Student: What is the target, and where does our nanobody sit on it?

Tutor: It is the epsilon subunit of DNA-directed RNA polymerase from Staphylococcaceae. The site spans a helix and neighbouring strands. All structures and binding effects here are computed, not measured.

Student: The target sequence is MAIFKVFFQEVNNKRIIRETTRTRYFEANSESEVRVALKGEDYNIEFVQELSPEHLQYEEANNPDYKVENV

The starting nanobody, numbered sequentially rather than by an antibody scheme, is QVQLQESGGGLVQPGGSLRLSCAASGDLSSDNSVGWYRQAPGHQRELVAVKLSGGNIRYTESVKGRFTISRDNARKMVYLQMNSLKPEDTAVYYCNAFRVRRVGFIEIVESYWGQGTQVTVSS

Structure prediction before any mutation:
């Protein structure tokens, strides 16, 4: 199990409806698991980044919206 | 580049104290965050304490009130004072230093680890 930070934009019918990149965090076994879990969402996934333990400490301290979800 | 070397581990009785030291060589600066992690046999490496470059300090719940992280920037030293030690604290303790850089919206982590020092808490 690892924590993944997903960078995405919201879309509608494959058109970007909000330019601002947003992030969500998931606990999963792999990046593939995360991408499958998000398949039904209206997102353009820009990047998925596995977070190291020390990177997680940085994220938790610096992002007030930090919330880890399960796939 | 930063190289880290831990010292101060050893055998101690329950209730005892140890002070771990971590000497940094190379480009350790106030922009680096520092921390201590530990790994017991058969377990994943877990956070013990972190002191972020912005001053924020965090401890894992099991060590709060017993352990204190500190650093001396002039001497490039990081410390972990461990009091009221328990058998559950037995592990190899690793010093960590890292820096986060942003490239666009992506955060890149430059991370360095020491080789570890053994702490054993037993009668």
């Amino acid at each position: 199990m690892a924590i993944f930070k997903v960078f995405f934009q919201e879309v509608n019918n494959k058109r970007i409806i909000r330019e601002t990149t947003r992030t969500r965090y998931f606990e999963a076994n792999s990046e593939s698991e995360v991408r499958v879990a998000l398949k039904g969402e209206d997102y353009n996934i820009e990047f998925v980044q596995e977070l190291s333990p020390e990177h997680l400490q940085y994220e938790e301290a610096n992002n007030p919206d930090y919330k880890v979800e399960n796939v | 580049q930063v190289q880290l070397q831990e010292s101060g581990g050893g055998l101690v009785q329950p209730g005892g104290s140890l002070r771990l030291s971590c000497a940094a060589s190379g480009d350790l600066s106030s922009d680096n965050s520092v921390g201590w992690y530990r790994q017991a046999p058969g377990h994943q490496r877990e956070l013990v304490a972190v002191k972020l470059s912005g001053g924020n300090i965090r401890y894992t719940e099991s060590v709060k009130g017993r352990f204190t992280i500190s650093r001396d920037n002039a001497r490039k030293m990081v410390y972990l004072q461990m009091n009221s030690l328990k058998p559950e604290d037995t592990a190899v303790y690793y010093c960590n230093a890292f820096r986060v850089r942003r490239v666009g919206f992506i955060e890149i982590v430059e991370s360095y680890w020491g080789q570890g020092t053994q702490v054993t808490v037993s009668s």

Substituted residues are always the binder's, and their contact partners are the target's. In CDR3, asparagine 96 grazes Glu54 and isoleucine 106 packs against Phe47. Does changing 96 to phenylalanine and 106 to arginine improve predicted recognition?

Tutor: No, it worsens. No reliable pose emerges, and neither substitution can be singled out.

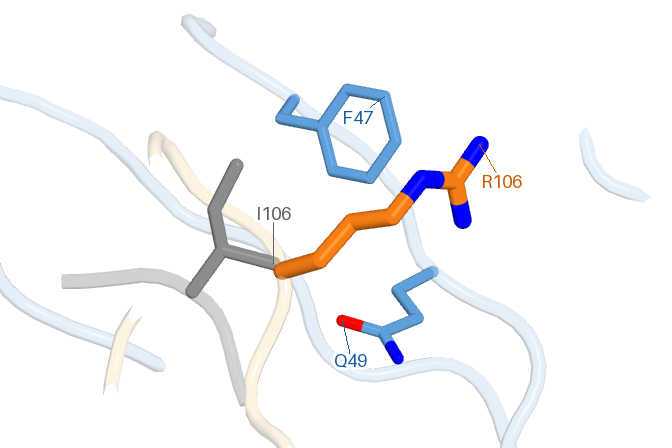
Isoleucine 106 to arginine near Phe47 and Gln49, with old side chains gray, new ones orange and target residues blue. Throughout, dashed lines are the polar contacts of just the one model drawn; the discussion ignores those that don't recur across predictions.

Student: In CDR2, valine 50 touches Gln57 and arginine 58 salt-bridges Glu60; CDR3's serine 111 hydrogen-bonds Glu54. Evaluate valine 50 to threonine, arginine 58 to leucine and serine 111 to valine.

Tutor: This candidate probably underperforms the start, with no dependable pose. Losing two polar partners for glutamates may contribute.

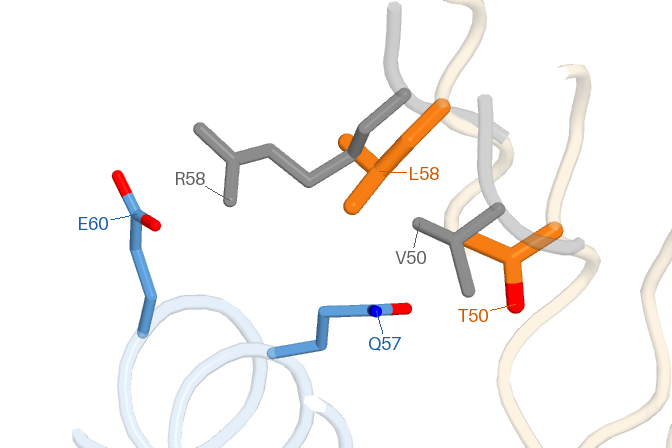
Arginine 58 to leucine and valine 50 to threonine, with Gln57 and Glu60.

Student: CDR3's glutamate 107 salt-bridges Lys5 and hydrogen-bonds His55 and the Gln49 backbone. Is glutamate 107 to arginine, with arginine 58 to leucine, better, worse or the same?

Tutor: Worse, as predicted, and its placement is uncertain. Both salt bridges lose their binder partners.

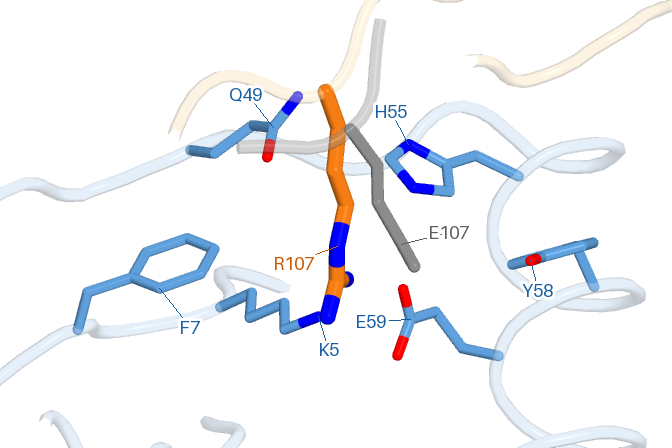
Glutamate 107 to arginine, overlaid on the earlier pose near Lys5, Gln49 and His55.

Student: Do asparagine 96 to glutamine and serine 111 to aspartate, both beside Glu54, improve recognition?

Tutor: No, predicted recognition worsens, without a convincing pose. Aspartate may repel Glu54.

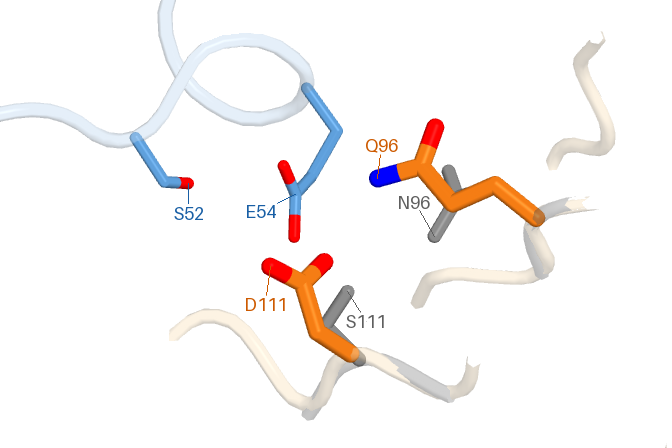
Serine 111 to aspartate and asparagine 96 to glutamine, overlaid on the earlier pose near Ser52 and Glu54.

Student: CDR3's phenylalanine 105 rests on Phe7 and Thr21. Evaluate changing it to leucine, with arginine 58, Glu60's partner, to asparagine.

Tutor: It probably outperforms the start and becomes the running best. Leu105 contacts Thr21 and Phe47, while Asn58 only brushes Gln57. Leucine may fit the strands better, and the Glu60 salt bridge appears dispensable.

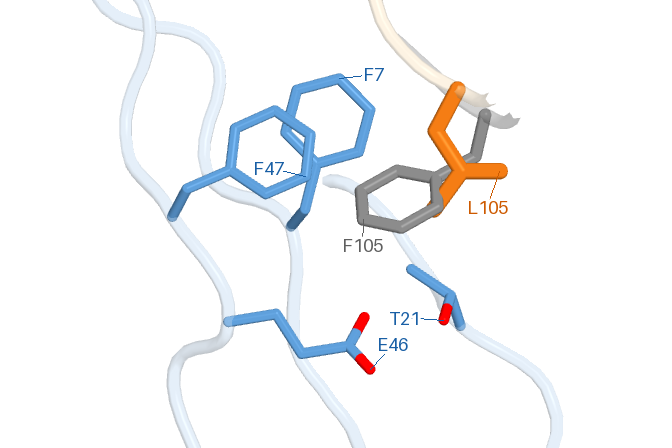
Phenylalanine 105 to leucine among Phe7, Thr21, Glu46 and Phe47.

Student: CDR2's leucine 52 skims Gln57 and Ala61, and asparagine 58 skims Gln57. How do leucine 52 to arginine and asparagine 58 to lysine compare?

Tutor: Better in prediction, so both carry forward. The pose shifts: Arg52 hydrogen-bonds the Ala61 backbone and lies against Asn62, while Lys58 grazes Glu60. Positive side chains plausibly suit the end of this acidic helix, where backbone carbonyls are exposed.

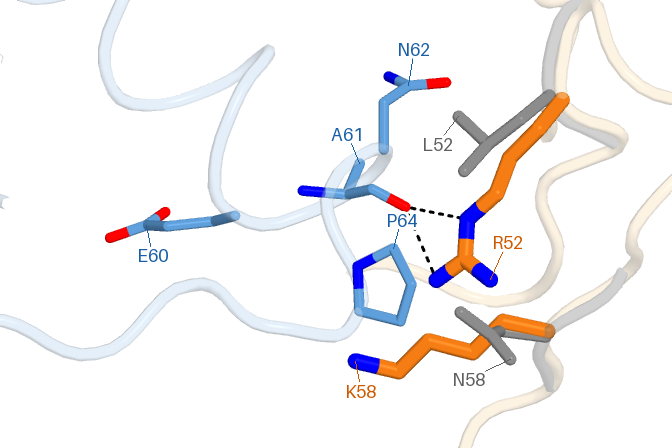
Leucine 52 to arginine and asparagine 58 to lysine near Glu60, Ala61 and Asn62, with the old binder overlaid on the new pose.

Student: Valine 50 now brushes Ala61 and Asn62, and CDR3's phenylalanine 98 covers Gln57 and Tyr58. Do valine 50 to asparagine and phenylalanine 98 to serine improve recognition?

Tutor: No; predicted recognition is about unchanged, so neither stays. Asn50 hydrogen-bonds Asn62 and the Ala61 backbone, while Ser98 keeps only Tyr58. New bonds may offset lost packing.

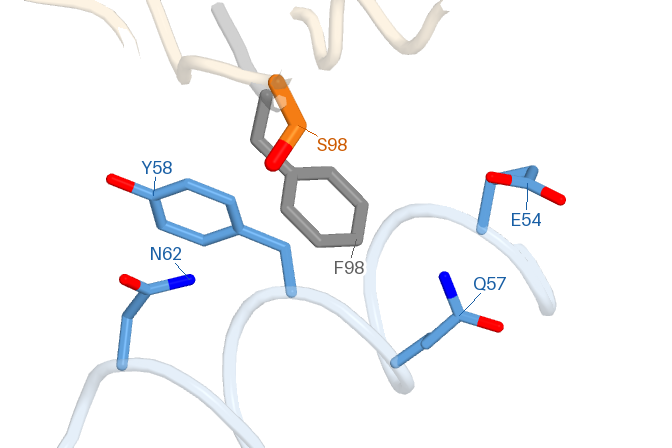
Phenylalanine 98 to serine near Gln57 and Tyr58.

Student: Evaluate glutamate 107 to arginine alone. The glutamate pairs with Lys5 and His55 but lies near Glu59.

Tutor: It probably underperforms the running best by far, with no credible pose. Facing Lys5 with another positive charge likely outweighs any attraction to Glu59.

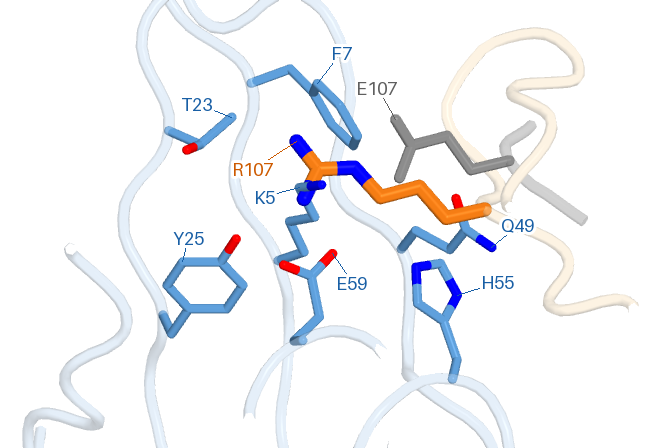
Glutamate 107 to arginine, overlaid on the earlier pose near Lys5, His55 and Glu59.

Student: In CDR3, valine 100 touches Tyr58, while arginine 101 and valine 103 lack steady contacts. Is changing them to leucine, threonine and isoleucine, respectively, better, worse or the same?

Tutor: Far worse, by prediction. Leu100 still touches Tyr58 and the others remain free. Elsewhere, hydrogen bonds to Asn62 and Glu54 vanish while others form, so the contacts don't explain so large a drop.

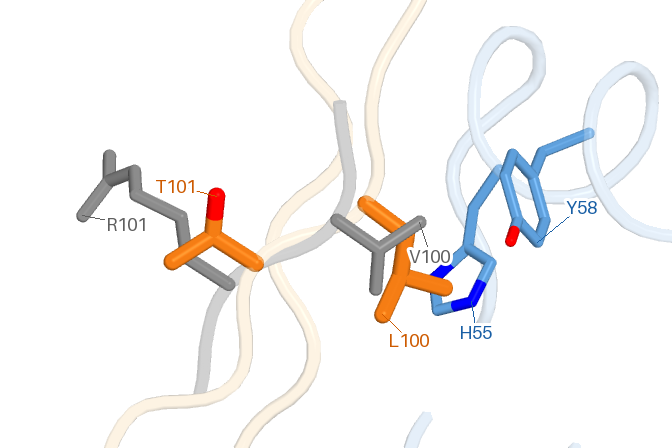
Valine 100 to leucine and arginine 101 to threonine, with His55 and Tyr58.

Student: Isoleucine 106 lies against Phe47. Does isoleucine 106 to arginine alone improve recognition?

Tutor: Yes, predicted recognition improves, giving a new running best. Arg106 keeps the Phe47 contact; its long chain can cover a ring, and its charge may suit this acidic target. That casts suspicion on Phe96 in the first candidate, though the background differs.

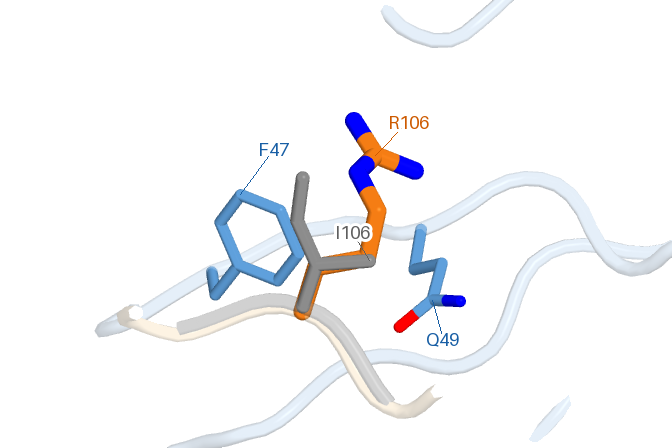
Isoleucine 106 to arginine beside Phe47 and Gln49.

Student: CDR1's serine 33 hydrogen-bonds Asn62, and phenylalanine 98 covers Gln57 and Tyr58. Evaluate serine 33 to leucine with phenylalanine 98 to valine.

Tutor: It probably falls far below the running best. The pose shifts, Leu33 meets Gln57, Tyr58 and Ala61, and Val98 retains only Tyr58. The binder's Val109 also leaves Tyr58, so packing along the helix may suffer.

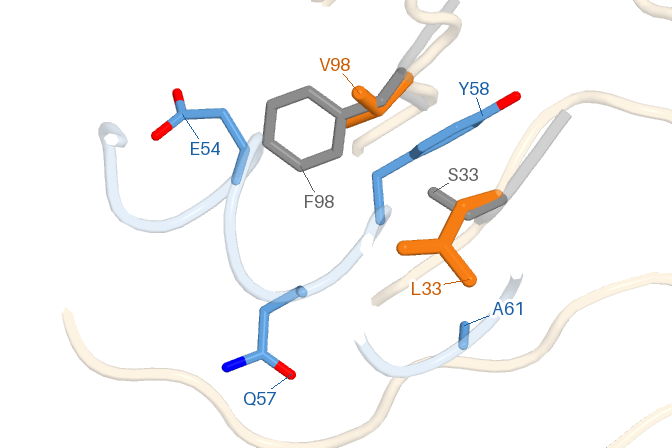
Serine 33 to leucine and phenylalanine 98 to valine near Gln57, Tyr58 and Ala61, with the old binder overlaid on the new pose.

Student: Arginine 52 bonds to the Ala61 backbone and leucine 105 touches Phe47. How do arginine 52 to threonine and leucine 105 to tyrosine compare?

Tutor: Far worse in prediction, with no trustworthy pose. Threonine may be too short to reach the helix end, and tyrosine may crowd the strands.

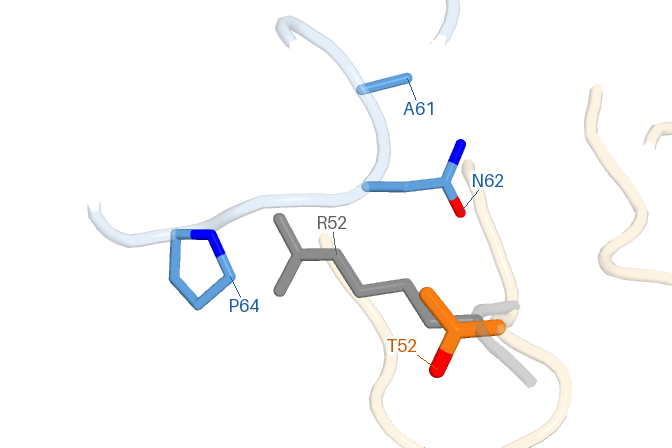
Arginine 52 to threonine, overlaid on the earlier pose near Ala61, Asn62 and Pro64.

Student: Valine 50 brushes Ala61 and Asn62, phenylalanine 98 covers Gln57 and Tyr58, and arginine 106 meets Phe47. Does changing them to glutamate, tyrosine and histidine, respectively, improve recognition?

Tutor: No, predicted recognition worsens greatly, and no clear pose remains. Added negative charge near an acidic helix is one possible cause.

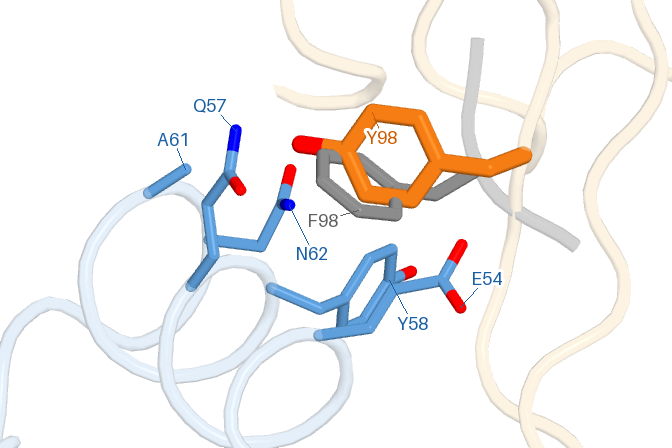
Phenylalanine 98 to tyrosine near Gln57, Tyr58 and Ala61.

Student: Serine 33 bonds to Asn62; CDR1's aspartate 31 and CDR3's isoleucine 108 lack steady contacts. Evaluate aspartate 31 to methionine, serine 33 to leucine and isoleucine 108 to tyrosine.

Tutor: It probably outperforms the running best and replaces it. Leu33 nestles against Tyr58, Ala61 and Asn62, and Arg52 moves its hydrogen bonding to Asn62. Met31 and Tyr108 make no steady contact, though they could help indirectly. Leu33 may need Phe98 alongside, which would account for its earlier showing with Val98.

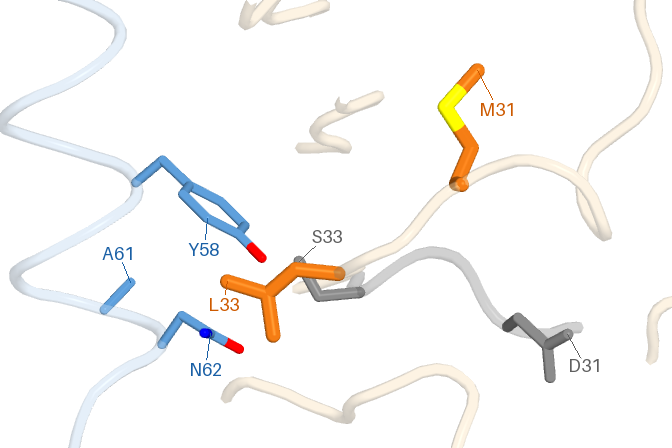
Serine 33 to leucine and aspartate 31 to methionine, with Tyr58, Ala61 and Asn62.

Student: CDR2's glycine 54 has no steady partner, and arginine 106 rests on Phe47. Is glycine 54 to asparagine, with arginine 106 to isoleucine, better, worse or the same?

Tutor: Worse, as modelled. Asn54 finds no partner and Ile106 still touches Phe47. This fits the earlier preference for arginine, although losing glycine could also matter.

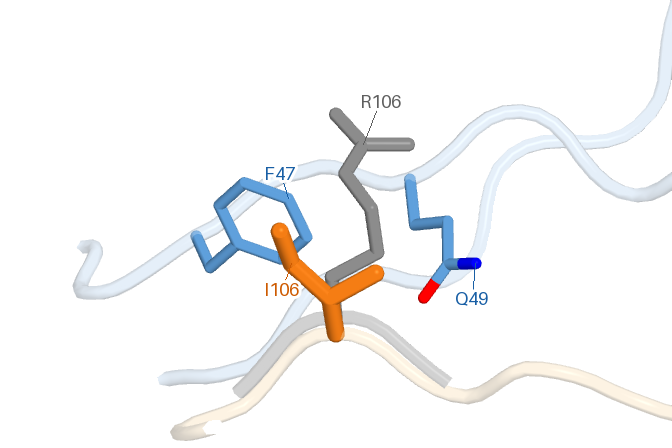
Arginine 106 to isoleucine beside Phe47 and Gln49.

Student: Leucine 33 contacts Tyr58, Ala61 and Asn62, and arginine 106 contacts Phe47. Do leucine 33 to arginine and arginine 106 to proline improve recognition?

Tutor: No, predicted recognition worsens sharply, with no reliable pose. Arginine may be too large and polar for that patch, and proline may distort CDR3.

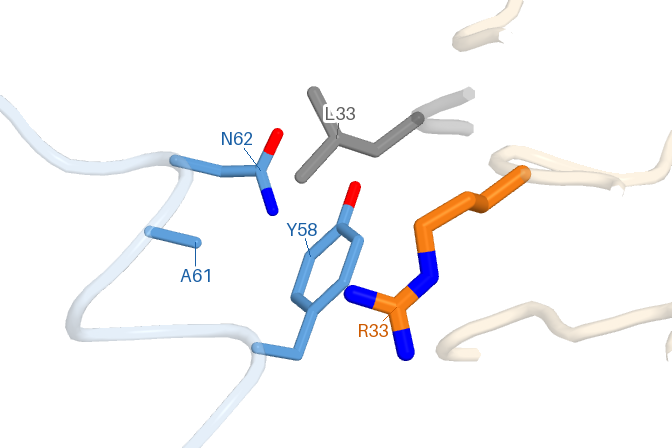
Leucine 33 to arginine near Tyr58, Ala61 and Asn62.

Student: Which design is best overall?

Tutor: The one carrying Met31, Leu33, Arg52, Lys58, Leu105, Arg106 and Tyr108. It is predicted to bind far better than the start, with a confidently modelled interface.

Its sequence is QVQLQESGGGLVQPGGSLRLSCAASGDLSSMNLVGWYRQAPGHQRELVAVKRSGGNIKYTESVKGRFTISRDNARKMVYLQMNSLKPEDTAVYYCNAFRVRRVGLREYVESYWGQGTQVTVSS

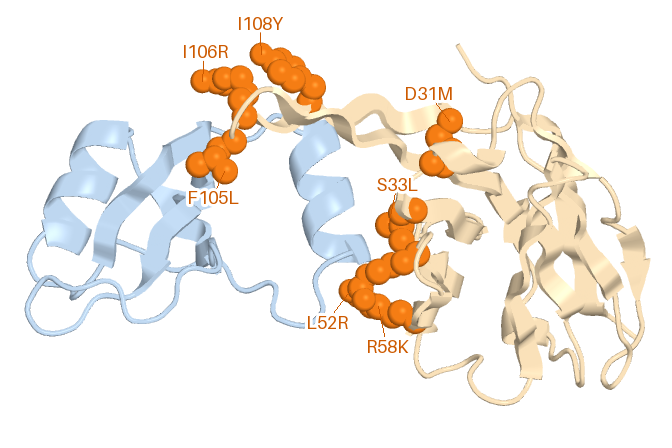
The final complex, with the target pale blue, the binder pale orange and side chains differing from the start as orange spheres.

Student: What does this target want from a binder?

Tutor: On the strands, the predictions favor the binder's Glu107 pairing with the target's Lys5 and His55, and Arg106 against Phe47. They also favor Leu105 over Phe7, Glu46 and Phe47, though it is never tested alone.

Along the helix, they favor hydrophobic binder residues, Leu33, Phe98, Val100 and Val109, around the target's Tyr58, with a small hydrogen-bonding Ser111 facing Glu54. At the helix end, they favor long, positive donors: binder Arg52 reaching Asn62, and Lys58 reaching the Glu60 backbone.

They most clearly disfavor reversing the charge at binder position 107. More tentatively, since these come in combinations, avoid acids at 50 or 111, valine at 98, a short residue at 52, arginine at 33 and proline at 106.